Editing an antibody Fv against nicotinate ribosyltransferase

Our target is nicotinate ribosyltransferase, or possibly one domain of it: MSDQVFIGHDYFNAWYVDGALKESAKPDYLNIETLMTVFPDADVYWMDDDMYDELLNGDDYPVDLRDVPLDRMRKIQ

Our starting antibody is this Fv: VH: EVQLLESGGGLVQPGGSLRLSCAASGFTSNYNPMSWVRQAPGKGLEWVSAILASGDFTYYADSVKGRFTISRDNSKNTLYLQMNSLRAEDTAVYYCAKDGPKSRSFAFWGQGTLVTVSS VL: DIVMTQSPDSLAVSLGERATINCKSSQSLVLKYSKKNALAWYQQKPGQPPKLLIYWASTRLSGVPDRFSGSGSGTDFTLTISSLQAEDVAVYYCQQYLYIPETFGQGTKVEIK

Folding the sequences together gives this model.
């Protein structure tokens, strides 16, 4: 089974597969609740606006999940 | 410097086909969605299509579903729009657009390419 | 689909005077948690692509002059140009970017009186 990690944000979500960024998009394009139904064992984190601004002080989510400070985020699942 | 440059527009008869390209440069990564937005002469802006980073997820306006196909080649940083079964009402300037980092609205636009569909 | 309606369709304003453009959405544009409004304003001059001015209803994009401001929430939004300059002659569009399909207002043409 591939490891799935989702990062939710109010407007910009991310989907990591086996530690690598697969997709990032607004919720209407990349719906976290739908993905949780397909992958019920996935880890799901929430990123507030302050963390969003700090993490994405550039353009994109990090390609490597190891560069995402998950320990600073609220785990939802 | 961030740049988007469309090409492939031209004059085509109804029922014909065209393929538009948008070359992207100056971005640090290609992991964000890209979109096509069109503007008929003297008219407003209309979102046409979007594609997610992997290329696996595509979205279309109802007016173009089944006729247009969006795609991307991330190795070339290029976005495409294959337009088939063209109609007079598809006549427009076609822009490619990309979300800005904090704005998540269309912060980056190309100069556009004109598609004219007429007999 | 969310319908975006601008008013007026056109307006003429003397140099240095205030221009006010209204935009109404058919549904609320408020984000669930941050309470931001997913509403943008664009300026488009003849022969040019649109240029983003304002996002999240009231945040100016870097490099946009202070005379441009956005306000409003929910379904009612306003773009204000506090002191119209000659280079501000353009068509202005509001846009919602909360739901697919993303939709634009019909545009407001601003001219020098």
């Amino acid at each position: 089974m591939s490891d799935q990690v989702f990062i939710g944000h109010d407007y910009f979500n991310a989907w990591y597969v086996d530690g690598a960024l697969k997709e990032s998009a607004k919720p209407d394009y990349l719906n976290i609740e739908t993905l949780m139904t397909v992958f019920p064992d996935a880890d799901v984190y929430w990123m507030d606006d302050d963390m969003y601004d700090e993490l994405l002080n550039g353009d994109d989510y990090p390609v490597d999940l190891r560069d995402v400070p998950l320990d600073r985020m609220r785990k939802i699942q | 410097e961030v740049q988007l440059l469309e090409s492939g527009g031209g004059l085509v008869q109804p029922g014909g086909s065209l393929r538009l390209s948008c070359a992207a440069s100056g971005f640090t990564s290609n992991y964000n969605p890209m979109s096509w937005v069109r503007q008929a002469p003297g008219k407003g802006l209309e979102w046409v299509s979007a594609i997610l980073a992997s290329g696996d997820f595509t979205y279309y306006a109802d007016s173009v579903k089944g006729r247009f196909t969006i795609s991307r080649d991330n190795s070339k940083n290029t976005l495409y729009l294959q337009m088939n079964s063209l109609r007079a009402e598809d006549t427009a300037v076609y822009y490619c657009a990309k979300d800005g980092p904090k704005s998540r609205s269309f912060a980056f636009w190309g100069q556009g390419t004109l598609v004219t569909v007429s007999s | 689909d969310i319908v975006m309606t601008q008013s007026p369709d056109s307006l003429a304003v003397s140099l240095g005077e205030r221009a006010t453009i209204n935009c109404k959405s058919s549904q609320s544009l408020v984000l669930k948690y941050s309470k931001k409004n997913a509403l943008a304003w664009y300026q488009q001059k003849p022969g040019q692509p649109p240029k983003l001015l304002i996002y999240w209803a009231s945040t100016r994009l870097s490099g946009v002059p202070d005379r441009f401001s956005g306000s409003g929430s929910g379904t009612d939004f306003t773009l204000t140009i506090s002191s119209l300059q000659a280079e501000d002659v353009a068509v202005y569009y509001c846009q919602q970017y909360l739901y697919i399909p993303e939709t634009f207002g019909q545009g407001t043409k601003v001219e020098i009186k």

Binder residues carry HC or LC, for heavy or light chain, and are numbered sequentially along each chain; residues without a prefix are the target's. All structures and binding effects here are predictions, and they may be mistaken.

Look first at the site. The LC meets the loop bearing D10 and Y11, the HC covers the strand from L21 to A25, and both reach the loop from K26 to Y29. Acidic D49 and D60 lie nearby.

1. We begin with HC L52D and LC L98W, whose binding outlook is likely very negative. HC L52, in CDR-H2, rests against E23, A25 and Y29, while LC L98 only grazes Y11 and D28. The variant has no reliable pose, so its contacts are unknown. Aspartate beside E23 could be repelled, but the tryptophan may also matter.

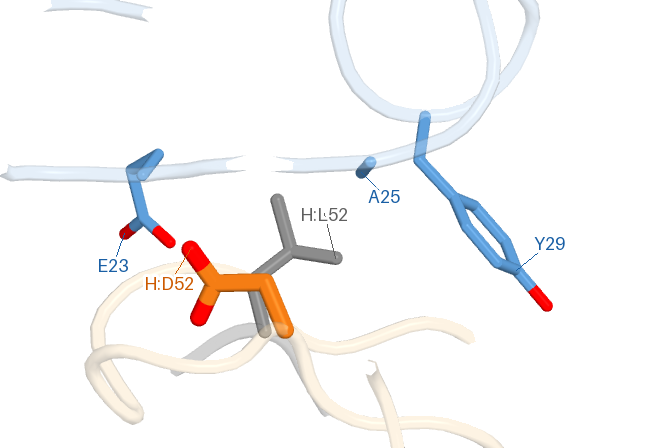
HC L52D overlaid on the earlier pose near E23, A25 and Y29, with the old side chain gray, the new orange and target residues blue. Dashes in these pictures mark polar contacts in a single prediction; only those that persist from model to model count as bonds in the text.

2. With LC L98A alone, predicted binding suffers. This CDR-L3 position loses its light touch on Y11 and still brushes D28. Such faint contacts hardly explain the drop; perhaps leucine supports its own loop.

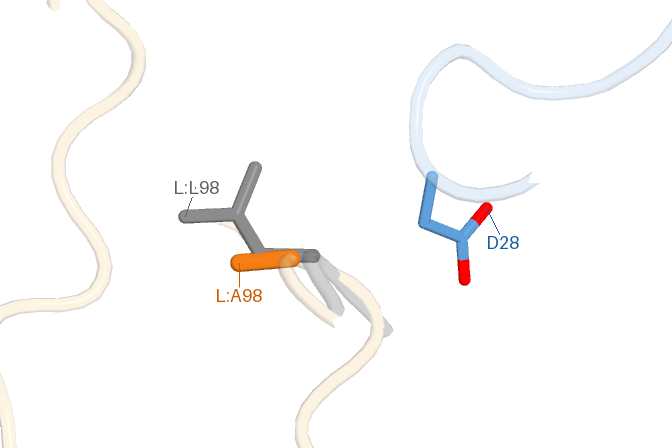
LC L98A beside D28, with the old binder overlaid on the new pose.

3. In the modelled complex, HC S35Y is an affinity-enhancing edit. The CDR-H1 serine scarcely reaches Y29, whereas tyrosine packs against Y29 and K26. Framework HC W47 also gains packing and a hydrogen bond with Y29, suggesting that the larger ring completes a pocket. This becomes the running best.

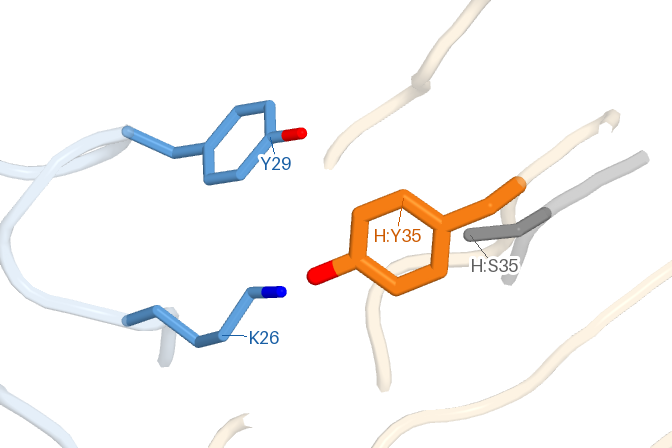
HC S35Y with K26 and Y29.

4. HC Y59R with LC I100V, against the running best: predicted stronger. Arginine, in CDR-H2, still lies against Y29 but moves the hydrogen bond from Y29's backbone to D28's. Valine, in CDR-L3, keeps isoleucine's packing on both and bonds to D28 through its backbone. Positive charge plausibly suits this acidic target, though we cannot divide the credit. Both edits carry forward.

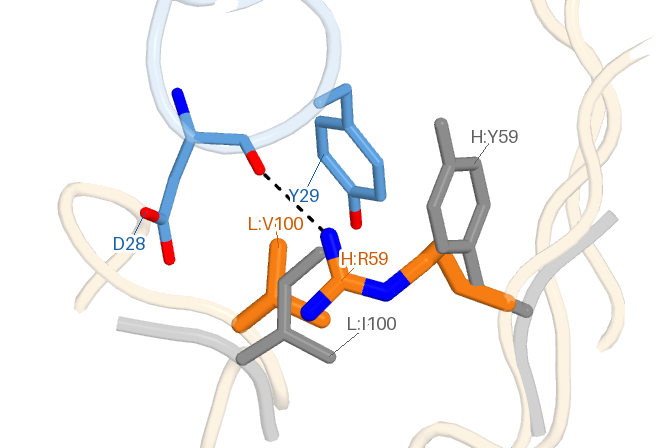
HC Y59R and LC I100V with D28 and Y29.

5. Swapped into the running best, HC S54G and HC D99E are expected to impair binding. Glycine, in CDR-H2, keeps the backbone bond to E23 but loses serine's side-chain bond. Glutamate, in CDR-H3, only skims F12 and K26. The missing hydroxyl is a plausible cause, though not an isolated one.

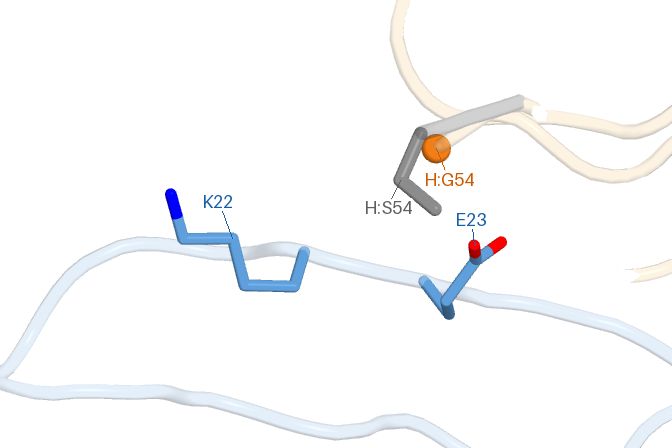
HC S54G near K22 and E23.

6. For LC K32Q, the binding outlook is likely neutral. Both side chains barely reach D10 from CDR-L1, so this charge seems dispensable, even though two salt bridges disappear elsewhere. We keep lysine.

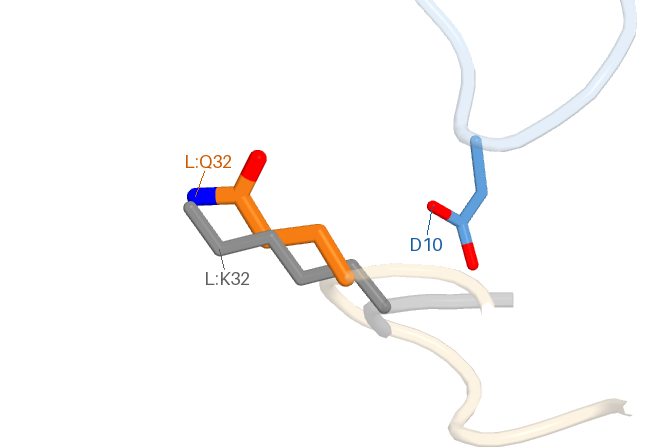
LC K32Q beside D10.

7. On the matter of HC Y35S with LC V100I, predicted binding suffers badly. Isoleucine makes the same contacts as valine, but serine gives up the packing on Y29, and HC W47 loses its hold there too. That points toward the tyrosine, consistent with candidate 3.

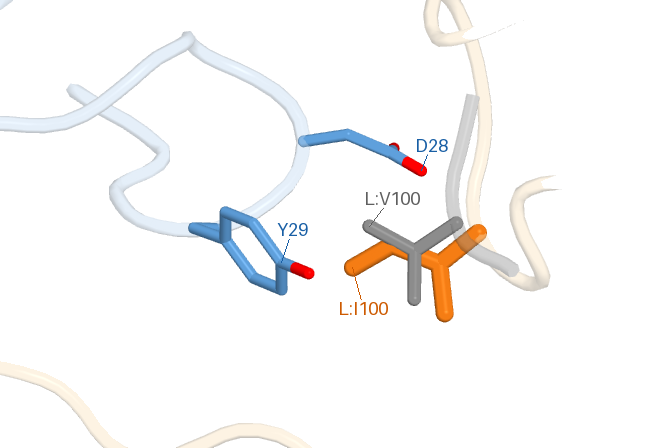
LC V100I with D28 and Y29.

8. LC Y97L with LC Y99D is computed to be affinity-reducing. Before and after, these CDR-L3 positions merely brush K26 or D28. Aspartate near D28 may be unwelcome, or the rings may brace the loop; the contacts do not settle it.

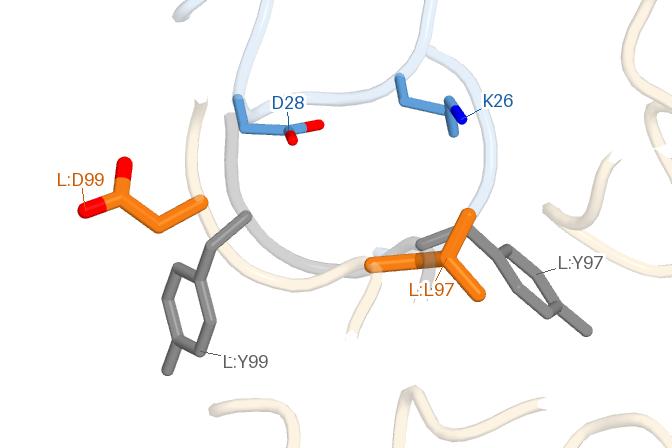
LC Y97L and LC Y99D with K26 and D28.

9. HC Y31W with HC K102N, against the running best: predicted weaker. Tryptophan, in CDR-H1, keeps the contacts with L21, S24 and V63, adding K22 and a bond to L21's backbone. Asparagine, in CDR-H3, trades lysine's bond to the N57 backbone for packing on G58. Salt bridges to D49 and D60 vanish elsewhere, but they also do in candidate 6, so the cause is unclear.

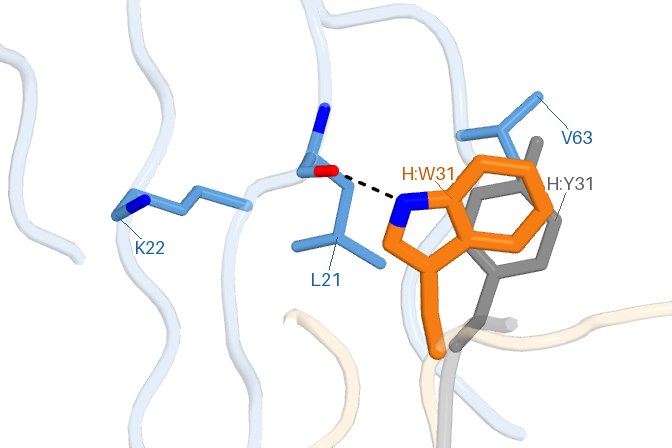
HC Y31W with L21, K22 and V63.

10. Swapped in together, HC R104G and LC S34T boost predicted binding. The CDR-H3 arginine packs on Y11, F12 and K26 and bonds to Y52 and D60; glycine keeps only the backbone bond to K26. But HC P33 and HC D99 now pack on F12, and HC D99 pairs with K26, as though given room. In CDR-L1, threonine retains serine's bonds to D10 and adds packing on D10 and Y11. Both edits join the running best.

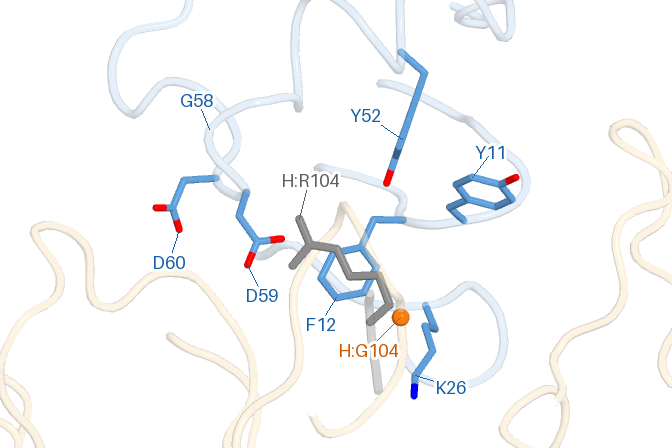
HC R104G amid Y11, F12, K26, Y52 and D60.

11. For LC K32R with LC Y99F, the outlook is likely neutral. Arginine finds a salt bridge with E33, and phenylalanine grazes D28 as tyrosine does. A new bridge at the periphery apparently buys little, and neither edit is kept.

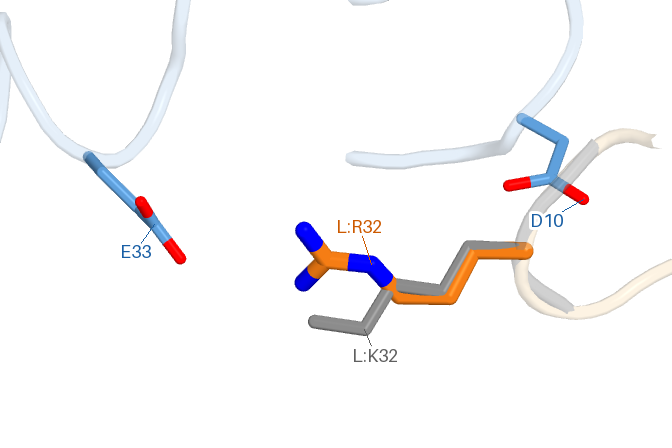
LC K32R with D10 and E33.

12. With HC G104R alone, modelled binding suffers. Arginine regains its packing on Y11, F12 and K26, but HC D99 and HC P101 lose F12, and HC P101 loses L56. This isolates glycine's advantage, which probably lies in letting its neighbours approach the target.

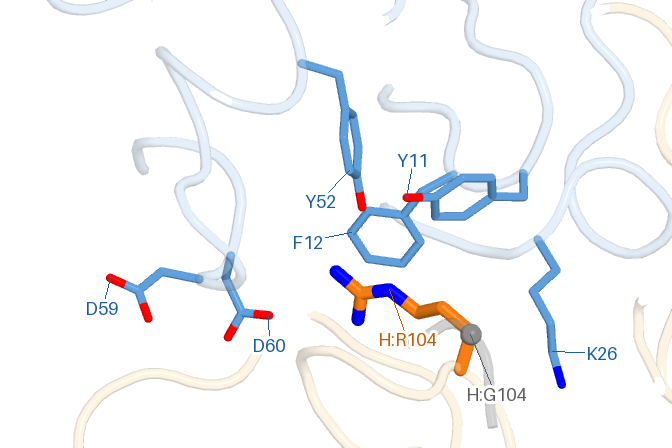
HC G104R amid Y11, F12, K26, Y52 and D60.

13. In the complex, HC P33K with HC R59Y is predicted to be strongly affinity-reducing. Lysine, in CDR-H1, keeps A25 and bonds to the S24 backbone, but gives up proline's packing on F12. Tyrosine shifts its bond from D28's backbone back to Y29's. Either could hurt; charge seems a poor match for proline's nonpolar niche.

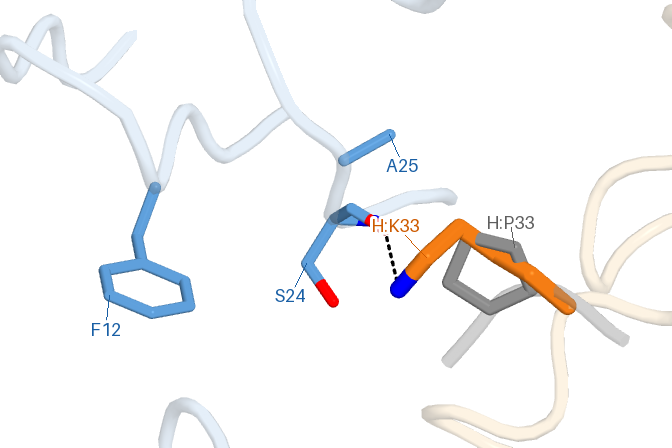
HC P33K with F12, S24 and A25.

14. HC Y35I with HC G104L, against the running best: predicted far weaker. Isoleucine hardly reaches Y29, and HC W47 stops packing there. Leucine touches Y11 but forfeits glycine's backbone bond to K26. Both positions echo earlier candidates, so both may contribute.

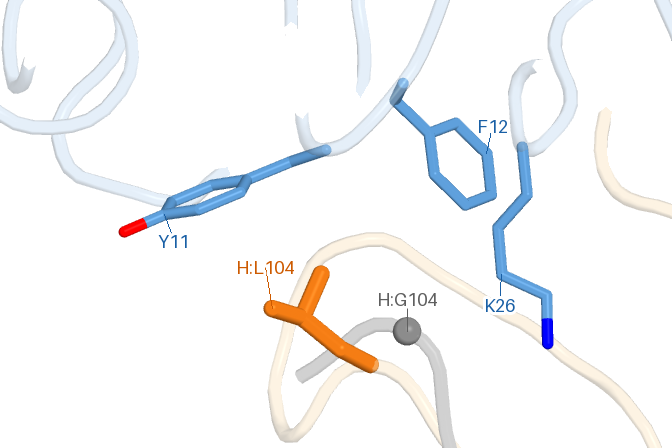
HC G104L with Y11, F12 and K26.

15. Swapped into the running best, HC D99V and HC P101L are expected to impair binding severely. Valine keeps F12 but cannot form aspartate's salt bridge with K26. Leucine keeps F12 and L56 and reaches Y61, yet HC Y35 and HC W47 both let go of Y29. Altering CDR-H3 may therefore disturb that pocket.

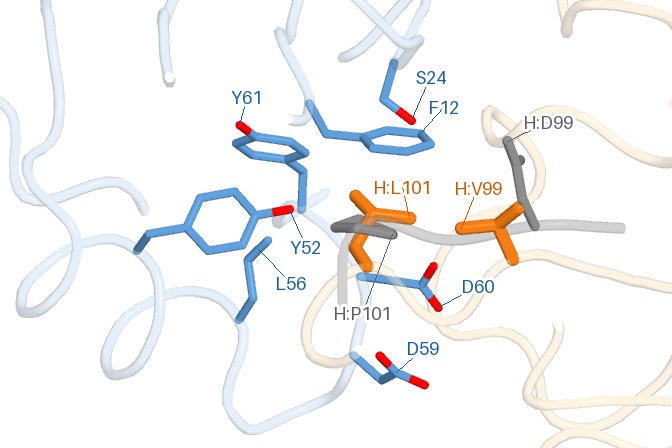
HC D99V and HC P101L near F12, Y52, L56, D59 and Y61.

16. For HC L52K with HC G100S, the binding outlook is likely very negative. Lysine gains a salt bridge with E23 and a bond to Y29's backbone, but loses leucine's packing on E23 and A25. Serine, like glycine, only skims F12 and D59. As in candidate 1, charge may fail to replace hydrophobic packing, though serine could also strain CDR-H3.

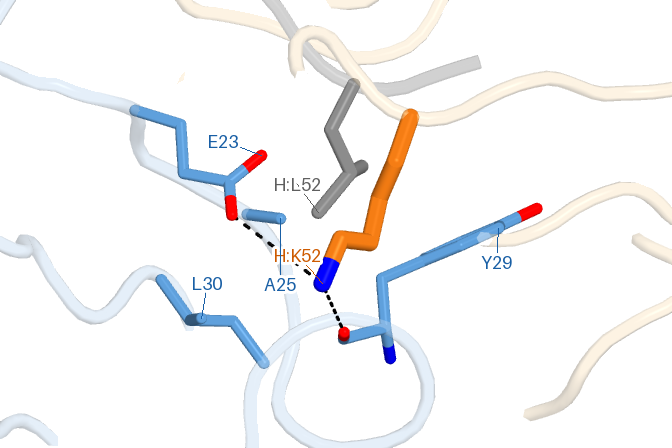
HC L52K with E23, A25, Y29 and L30.

The overall best is candidate 10, carrying HC S35Y, HC Y59R, HC R104G, LC S34T and LC I100V. Its interface is confidently modelled, and it is predicted to bind far better than the start: VH: EVQLLESGGGLVQPGGSLRLSCAASGFTSNYNPMYWVRQAPGKGLEWVSAILASGDFTRYADSVKGRFTISRDNSKNTLYLQMNSLRAEDTAVYYCAKDGPKSGSFAFWGQGTLVTVSS VL: DIVMTQSPDSLAVSLGERATINCKSSQSLVLKYTKKNALAWYQQKPGQPPKLLIYWASTRLSGVPDRFSGSGSGTDFTLTISSLQAEDVAVYYCQQYLYVPETFGQGTKVEIK

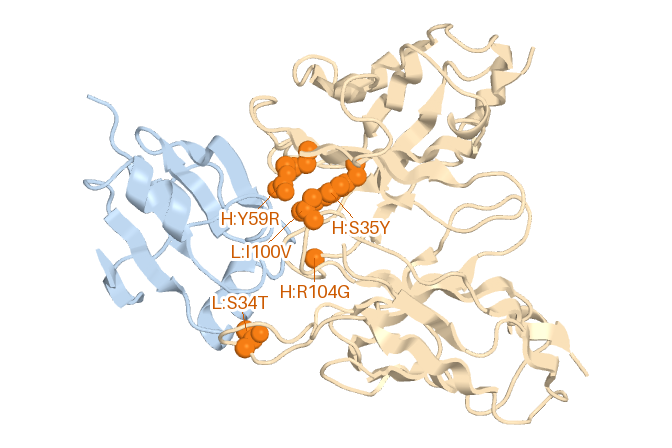
The final complex, with the target pale blue, the binder pale orange and side chains differing from the start as orange spheres.

So what does this target want? The predictions favor enclosing Y29, with tyrosine at HC 35 beside HC W47, HC L52, HC R59 and LC V100. They favor glycine at HC 104, leaving HC P33, HC D99 and HC P101 against F12, and an acid at HC 99 to pair with K26. The favored design also has hydroxyls at HC 54 and LC 34 for E23 and D10, though those edits are only tested in pairs. LC 32 is tolerant.

The predictions argue against a smaller residue at HC 35, bulk at HC 104 and trimming LC L98 to alanine, and more tentatively against charge at HC 33 or HC 52. Here, a close fit around Y29 and F12 seems to matter more than another salt bridge.